# Designing a minibinder against Rpo4

The target was DNA-directed RNA polymerase subunit Rpo4 from Thermosphaera aggregans: MSEIPLLEEKPLTNPEALNELKKVIDRLQAQGAPIPLLLTRTYDYLKRFSKIPYERVGEVKEFLRSKGLREESIIMIVNICPKTVDELRPLLELEDKTLETSVAEEISNFMSQYCVEKTGK

The starting design was a 74-residue minibinder: EEEELEELFAEGEEEELEFSEVLKRKVVRFIAQGIPMLVKYEHNGKEVTSLYFRAPDPDNGGRPYIARIPLDVQ

A model of the two together, with the target as the first chain:
Amino acid sequence: MSEIPLLEEKPLTNPEALNELKKVIDRLQAQGAPIPLLLTRTYDYLKRFSKIPYERVGEVKEFLRSKGLREESIIMIVNICPKTVDELRPLLELEDKTLETSVAEEISNFMSQYCVEKTGK
Amino acid sequence: EEEELEELFAEGEEEELEFSEVLKRKVVRFIAQGIPMLVKYEHNGKEVTSLYFRAPDPDNGGRPYIARIPLDVQ
Repeated sequence: MSEIPLLEEKPLTNPEALNELKKVIDRLQAQGAPIPLLLTRTYDYLKRFSKIPYERVGEVKEFLRSKGLREESIIMIVNICPKTVDELRPLLELEDKTLETSVAEEISNFMSQYCVEKTGK
Repeated sequence: EEEELEELFAEGEEEELEFSEVLKRKVVRFIAQGIPMLVKYEHNGKEVTSLYFRAPDPDNGGRPYIARIPLDVQ
């Protein structure tokens, strides 16, 4: 019923979220504190599903911003790392416009150069 | 869909913080898309920062659940 004012609300990419959890884990380890299980599970999940190294996220976001995309769409693109136009378009549902196919192809080709998937074959 | 995601939030103590309706809608929309959310808010005169994340859980019948991770824990 009552509303609590929020000071900040910010969506993150998976690598950015992973980095935040690493800071918490490092702090707890430095204190000799046990690491809560939920924190470990979430960290492991984000590590497996972070498809772009944290250090490269800024470059990718900057490229996507240059194409006029909203921050929310940019984050979904980084997290999903679509490599084809067919994978990309569902991530653009929050945009009120349809990208030209040539621009969509440019984006998916760019993403395929940054996407790193770990395969244990 | 919105009701299903709000049920996932009902696990957390965040409902005791009484987030705005705007925050709930944004979190539902982003969580449906798998986007982590960093939320900073005031609770009992203190700034609190938490990460919200929709984590898939194959062992839980394949249904995702909401993880809330306080980043300020000591």

## The site

The binder's first strand paired with the target's strand from Leu7 to Pro11, just beyond the target's N-terminal tail. The binder's second and third strands covered a helical surface that included the target's Ala17, Leu21, Thr42 and Tyr45, while its second helix reached toward the target's Glu9 and Glu72. Every structure and outcome here was computed, and none was tested experimentally.

Each step changed the running best, which was initially the starting design, and was judged against it. Mutations always refer to the binder.

## Around the paired strands

The first step was E18D+L51D. The binder's loop residue Glu18 had touched the target's Ser2, and Leu51, on the second strand, had rested on the target's Ala17 and Leu21. Predicted affinity fell sharply, and the binder could no longer be placed reliably. Burying a carboxylate against that nonpolar patch was the likelier problem.

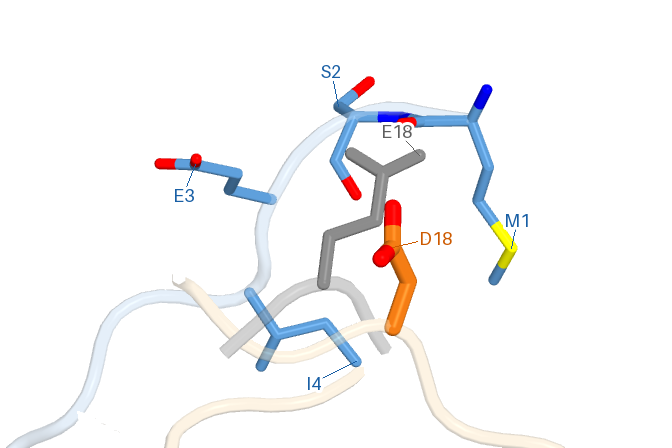
E18D beside the target's Met1, Ser2, Glu3 and Ile4, with the old side chain gray, the new one orange and the target's residues blue. Only one of the repeated predictions is pictured each time, with dashes for its possible hydrogen bonds; the description keeps to bonds found in a majority of the models.

Step two was F19V+F30Y+L51P. The binder's Phe19 had grazed the target's Glu3, its helical Phe30 had lain against the target's Pro11 and Glu72, and Leu51 had covered the nonpolar patch. Again predicted affinity dropped steeply, leaving no dependable pose. Proline lacks an amide hydrogen and may have disrupted the strand, though the other mutations could have contributed.

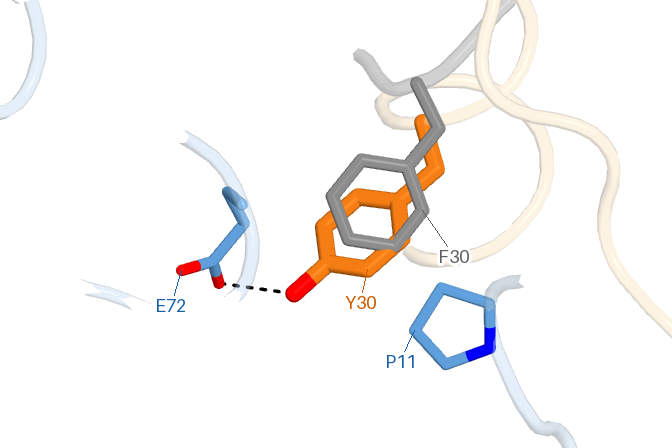
F30Y with the target's Pro11 and Glu72.

Next came E18N+K26R+K40R. Glu18 had met the target's Ser2, Lys26 had formed a salt bridge with the target's Glu9, and Lys40 had paired with the target's Leu7 and Glu8, also bridging to the latter. Predicted affinity held level. Asn18 made no lasting contact, while both arginines kept the salt bridges, so preserving the charges probably preserved what mattered.

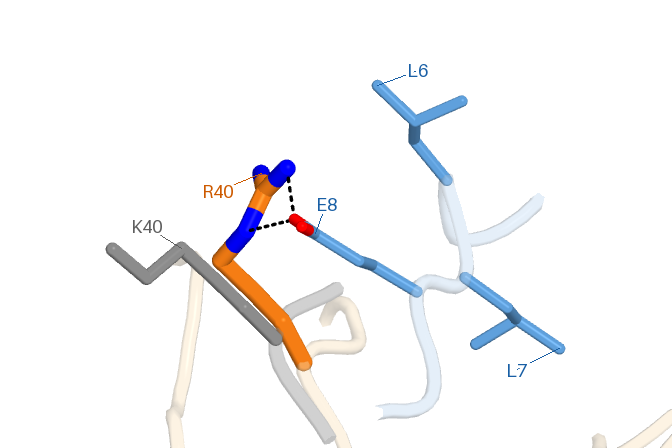
K40R with the target's Leu6, Leu7 and Glu8.

Step four was E18N+M37Y, replacing the glutamate beside the target's Ser2 and a first-strand methionine that had lain along the target's Glu9, Lys10 and Pro11. Predicted affinity rose, and this became the running best. Tyr37 covered the same residues, and Asn18 again found no steady partner. The binder's Phe9 and Glu11 reached the target's Leu38, although its salt bridges from Lys26 and Asp57 disappeared. A broad ring plausibly suited the strand's surface, but M37Y was never tested alone.

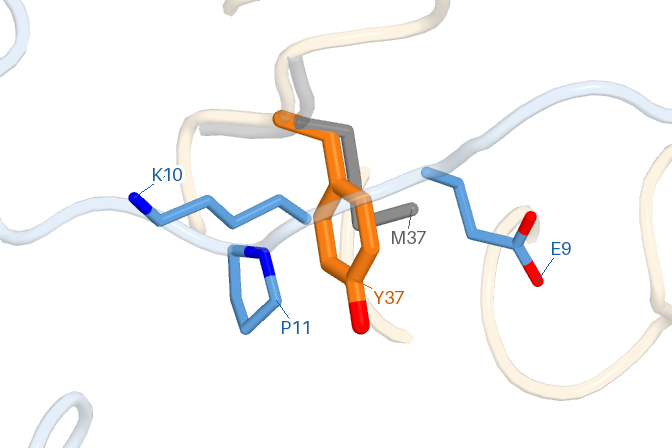
M37Y with the target's Glu9, Lys10 and Pro11.

## The sheet and the target's helices

In step five, P58F+L71V changed a loop proline that had touched the target's Tyr45, and a third-strand leucine that had contacted the target's Glu20, Val24 and Arg27. Predicted affinity scarcely moved. Phe58 only brushed the target's Phe49, while Val71 lost Glu20 but kept Val24 and the backbone hydrogen bond to Arg27. This edge seemed tolerant, and neither mutation was kept.

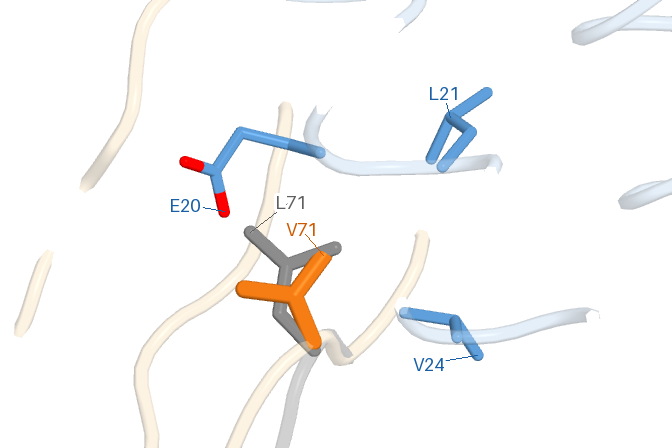
L71V with the target's Glu20, Leu21 and Val24.

Step six combined K40R+F53V+P70T. The binder's Lys40 had lain along the target's Leu7 and Glu8, by now without a salt bridge. Its Phe53 had sat on the target's Thr42 and Leu46, and its Pro70 had skimmed the target's Val24. Predicted affinity rose, so all three were carried forward.

The pose shifted. Arg40 bridged to Glu8 and hydrogen-bonded to the backbones of both strand residues, Val53 added the target's Tyr45, and Thr70 stayed marginal. The binder's Asn18 now hydrogen-bonded to the target's Ser2 and Ile4, while Phe9 and Glu11 left the target's Leu38. The smaller valine may have let the sheet settle differently, but no mutation could be credited individually.

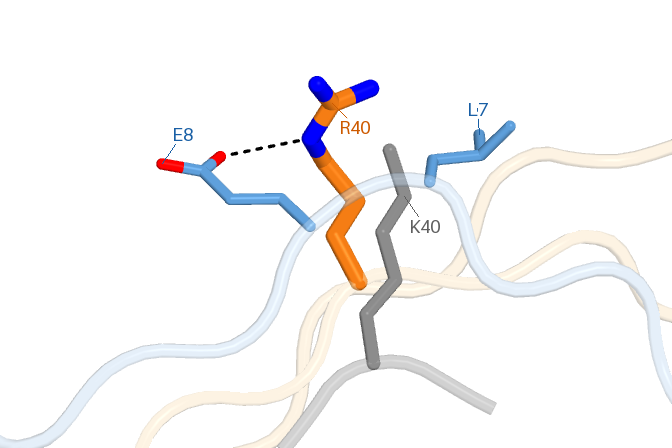
K40R with the target's Leu7 and Glu8.

Step seven was E42F+E47R+Y65Q. The binder's Glu42 had made a backbone hydrogen bond with the target's Pro5, and Glu47 had touched the target's Leu7. Tyr65, on the third strand, had leaned on the target's Leu38 and hydrogen-bonded to the target's Thr42. Predicted affinity plunged, and no trustworthy complex emerged. Losing the ring may have mattered, but separate parts of the interface had changed at once.

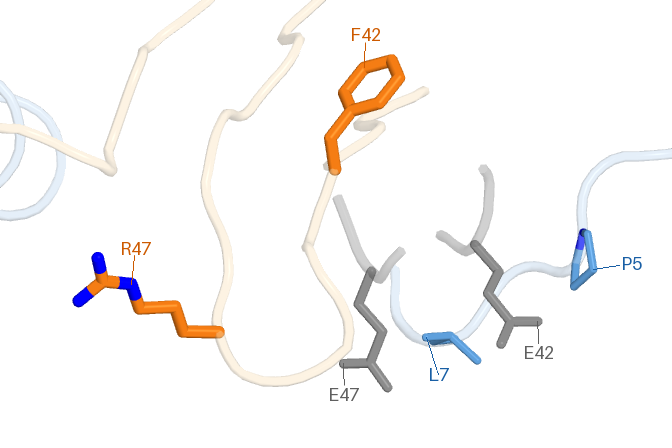
E42F+E47R superimposed on the earlier pose, with the target's Pro5 and Leu7.

Then came R40V+D57W. The binder's Arg40 had paired with the target's strand and bridged to Glu8, while Asp57 had bridged to the target's Arg41. The result was a large fall in predicted affinity, with the binder's position uncertain. Neither replacement could form a salt bridge, which offered a plausible explanation.

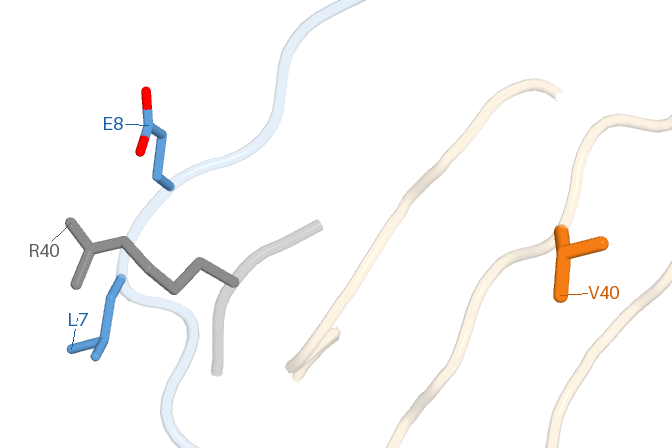
R40V superimposed on the earlier pose, with the target's Leu7 and Glu8.

Step nine, E47D+R54M+D59L, changed the glutamate on the target's Leu7, an arginine just reaching the target's Tyr45, and a loop aspartate bridging to the target's Arg41. Predicted affinity collapsed, and the pose was unresolved. Leucine removed a charge partner for Arg41, though the changes on the second strand might also have been responsible.

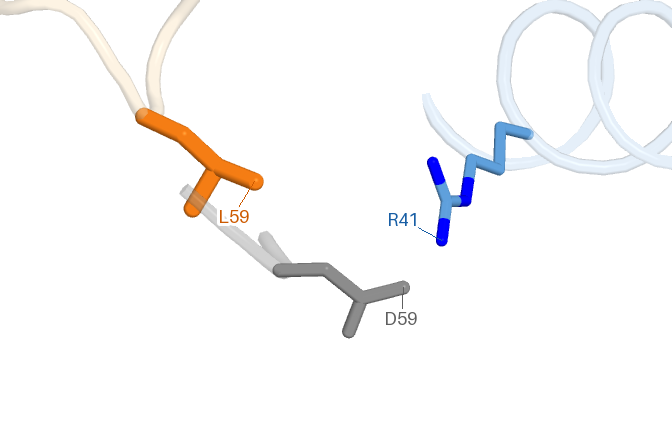
D59L superimposed on the earlier pose, with the target's Arg41.

Step ten was L51F+Y65H. Leu51 had fitted against the target's Ala17 and Leu21, and Tyr65 against the target's Leu38 and Thr42. Predicted affinity fell. Phe51 kept Leu21 but traded Ala17 for the target's Leu12 and Glu20, and His65 made no consistent contact. The binder's Leu71 also lost its hold on the target's Glu20 and Arg27. Phenylalanine may have been too bulky for its site, histidine too short, or both.

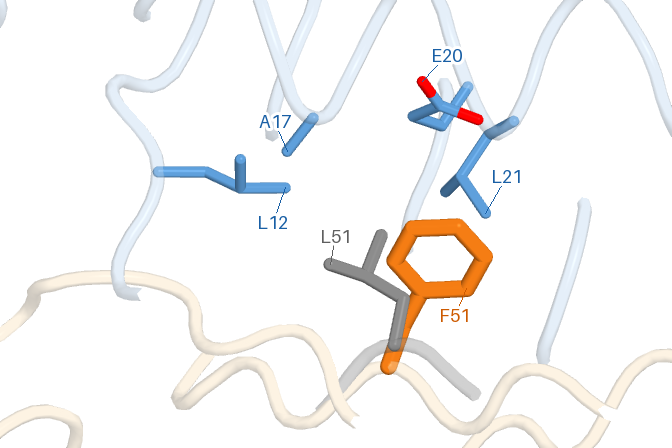
L51F with the target's Leu12, Ala17, Glu20 and Leu21.

F30A+L38F+Y65W followed. Phe30 had touched the target's Pro11 and Glu72, and Tyr65 the target's Leu38 and Thr42. The binder's own Leu38 had paired with the target's Lys10 and rested on Leu12. Predicted affinity was essentially unchanged, so the running best stayed. Ala30 lost contact, Phe38 kept its partners and added the target's Glu8, and Trp65 retained the target's Leu38 without the hydrogen bonds. Gains may have offset losses, but neither the Phe30 ring nor those bonds appeared indispensable.

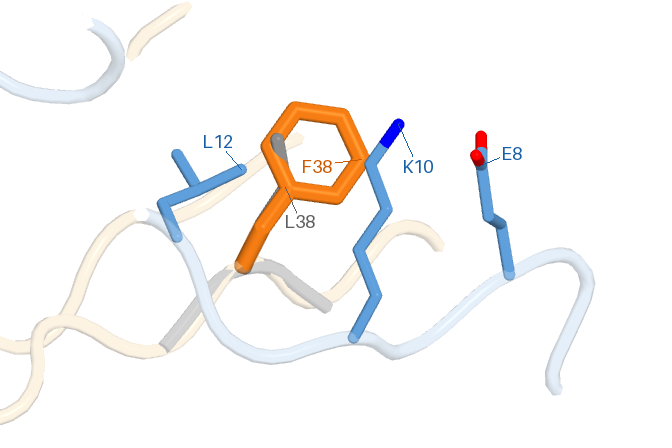
L38F with the target's Glu8, Lys10 and Leu12.

## The tail and the flanks

Step twelve was N18D+L23M+Y65D. The binder's Asn18 had held the target's tail from Met1 to Ile4, its helical Leu23 had touched the target's Leu6 and Glu9, and Tyr65 had met the target's Leu38 and Thr42. Predicted affinity fell a long way, with no credible placement. One aspartate may have been repelled by the target's Glu3, and the other would have made a poor partner for leucine.

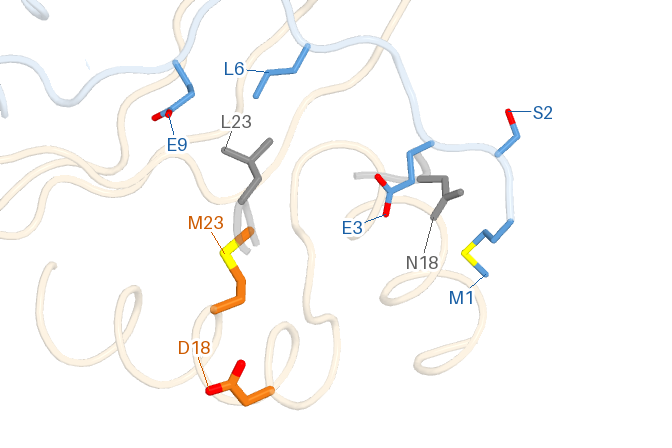
N18D+L23M superimposed on the earlier pose, with the target's Met1, Ser2, Glu3, Leu6 and Glu9.

In step thirteen, F19L+T70H replaced a ring resting on the target's Ile4 and a threonine at the fringe of the target's Val24. There was no appreciable change in predicted affinity, and neither mutation was retained. Leu19 only grazed Ile4, His70 had no stable partner, and the binder's Asn18 lost its hydrogen bonds to the tail. That grip apparently contributed little, or was offset by a new contact between Tyr65 and the target's Arg41.

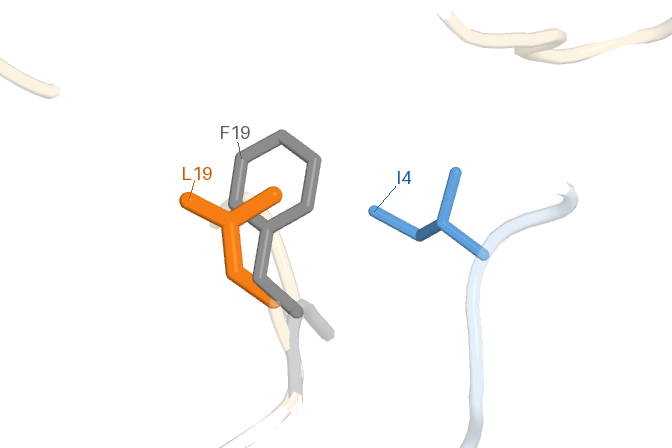
F19L with the target's Ile4.

Step fourteen, I31L+Q33K, altered the binder's second helix. Ile31 had made no regular contact, and Gln33 had just brushed the target's Met76. Predicted affinity rose, giving a new running best. Leu31 remained out of contact, whereas Lys33 formed a salt bridge with the target's Glu72. That charge pair was the likelier cause, although leucine might have helped stabilize the helix.

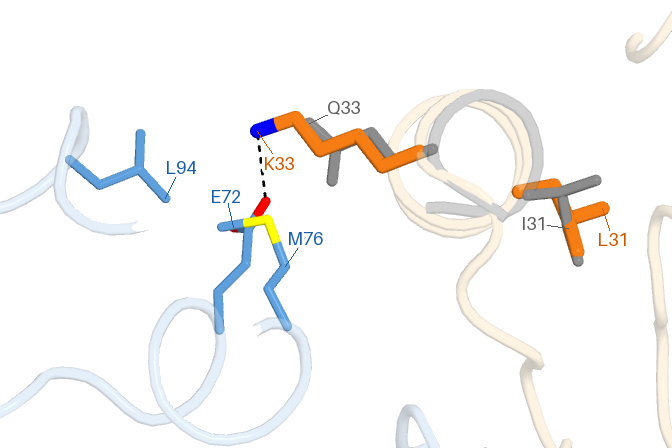
I31L+Q33K with the target's Glu72, Met76 and Leu94.

Next was K26R+L38R+H43F. The binder's Lys26 had bridged to the target's Glu9, its Leu38 had lain on the target's Lys10 and Leu12, and its His43 had skirted the target's Ile4. Predicted affinity dropped heavily, and no convincing pose remained. K26R had been tolerated earlier, so suspicion fell on the other two, especially an arginine placed beside Lys10 and the nonpolar Leu12.

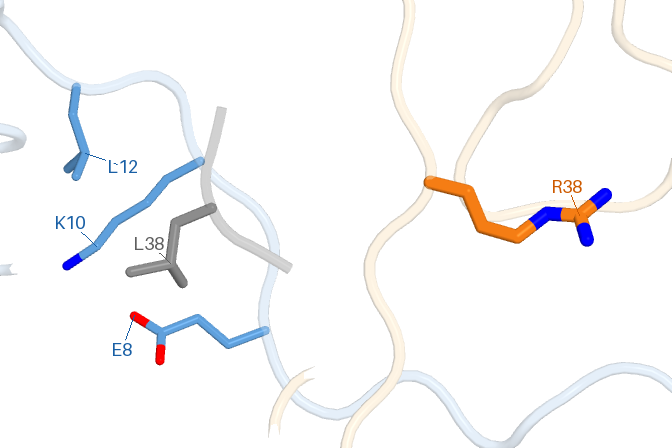
L38R superimposed on the earlier pose, with the target's Glu8, Lys10 and Leu12.

Step sixteen was S20F+L38K. The binder's Ser20 had lightly touched the target's Glu3, and its Leu38 had covered the target's Lys10 and Leu12. Predicted affinity declined. Lys38 kept the backbone pairing and Leu12, even gaining a salt bridge to the target's Glu20, but stopped packing against Lys10. Phe20 found no partner, and contacts with the tail thinned. Position 38 seemed to prefer a hydrophobic residue, though S20F might have shared the cost.

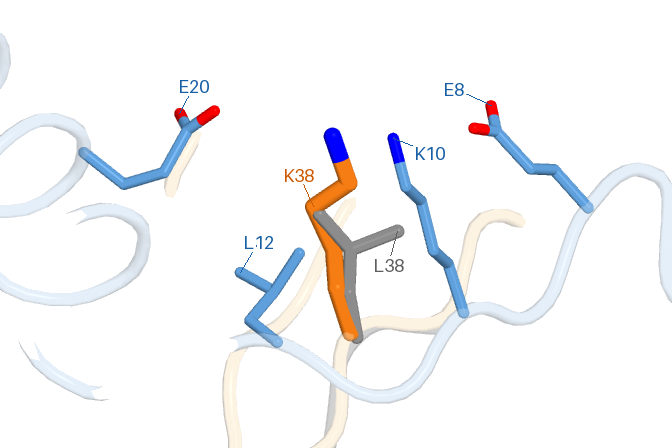
L38K with the target's Glu8, Lys10, Leu12 and Glu20.

Step seventeen was E47L+Y65L. Glu47 had touched the target's Leu7, while Tyr65 had contacted the target's Leu38 and Arg41 and hydrogen-bonded to Thr42. Predicted affinity went down. Both leucines kept the packing partners, but the hydrogen bonds vanished, as did the binder's Asp59 salt bridge to Arg41. Tryptophan had been tolerated despite similar losses, so a large aromatic ring may have mattered at 65. An effect of E47L could not be excluded.

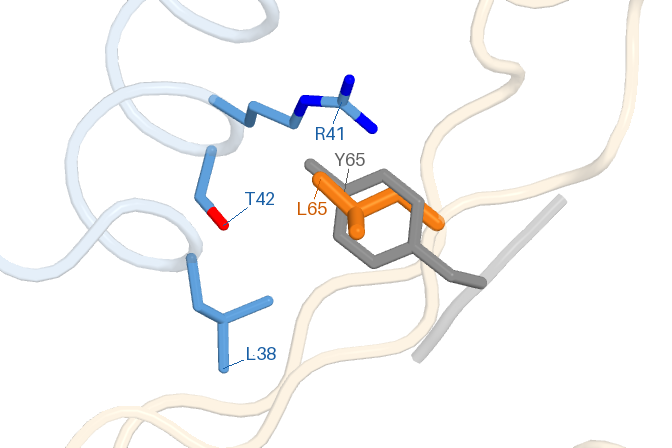
Y65L with the target's Leu38, Arg41 and Thr42.

## What Rpo4 wants from a binder

The best design overall came from step fourteen and carried E18N+I31L+Q33K+M37Y+K40R+F53V+P70T. Its interface was modelled with confidence, and its predicted affinity was far above that of the start.

The final sequence was: EEEELEELFAEGEEEELNFSEVLKRKVVRFLAKGIPYLVRYEHNGKEVTSLYVRAPDPDNGGRPYIARITLDVQ

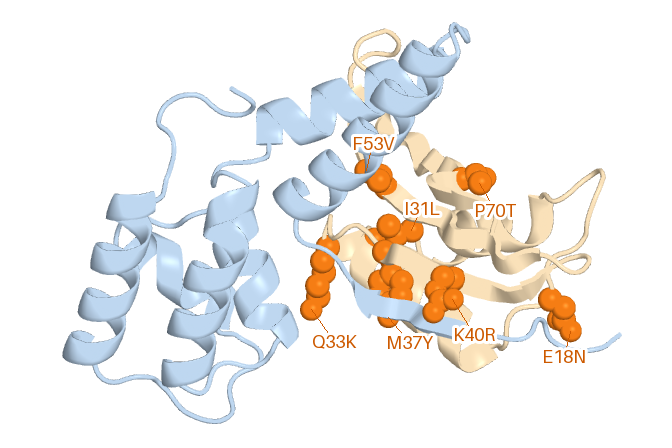
The final complex, with the target pale blue, the binder pale orange and the side chains that differ from the start as orange spheres.

The predictions favored a binder strand, from Pro36 to Glu42, paired with the target's backbone from Pro5 to Leu12. Along it they favored tyrosine at 37, a hydrophobic residue at 38 and a positive charge at 40, facing the target's Glu8. Against the target's helices they favored leucine at 51, a compact valine at 53 and a large aromatic at 65. Complementary charges completed the interface, with binder lysines at 26 and 33 for the target's Glu9 and Glu72, and binder aspartates at 57 and 59 for the target's Arg41.

Because mutations always came in groups, the warnings were inferences too. The predictions argued against aspartate, proline or added bulk at 51, positive charge at 38, smaller side chains at 65, and hydrophobic replacements for the residues bridging to the target's Glu8 and Arg41.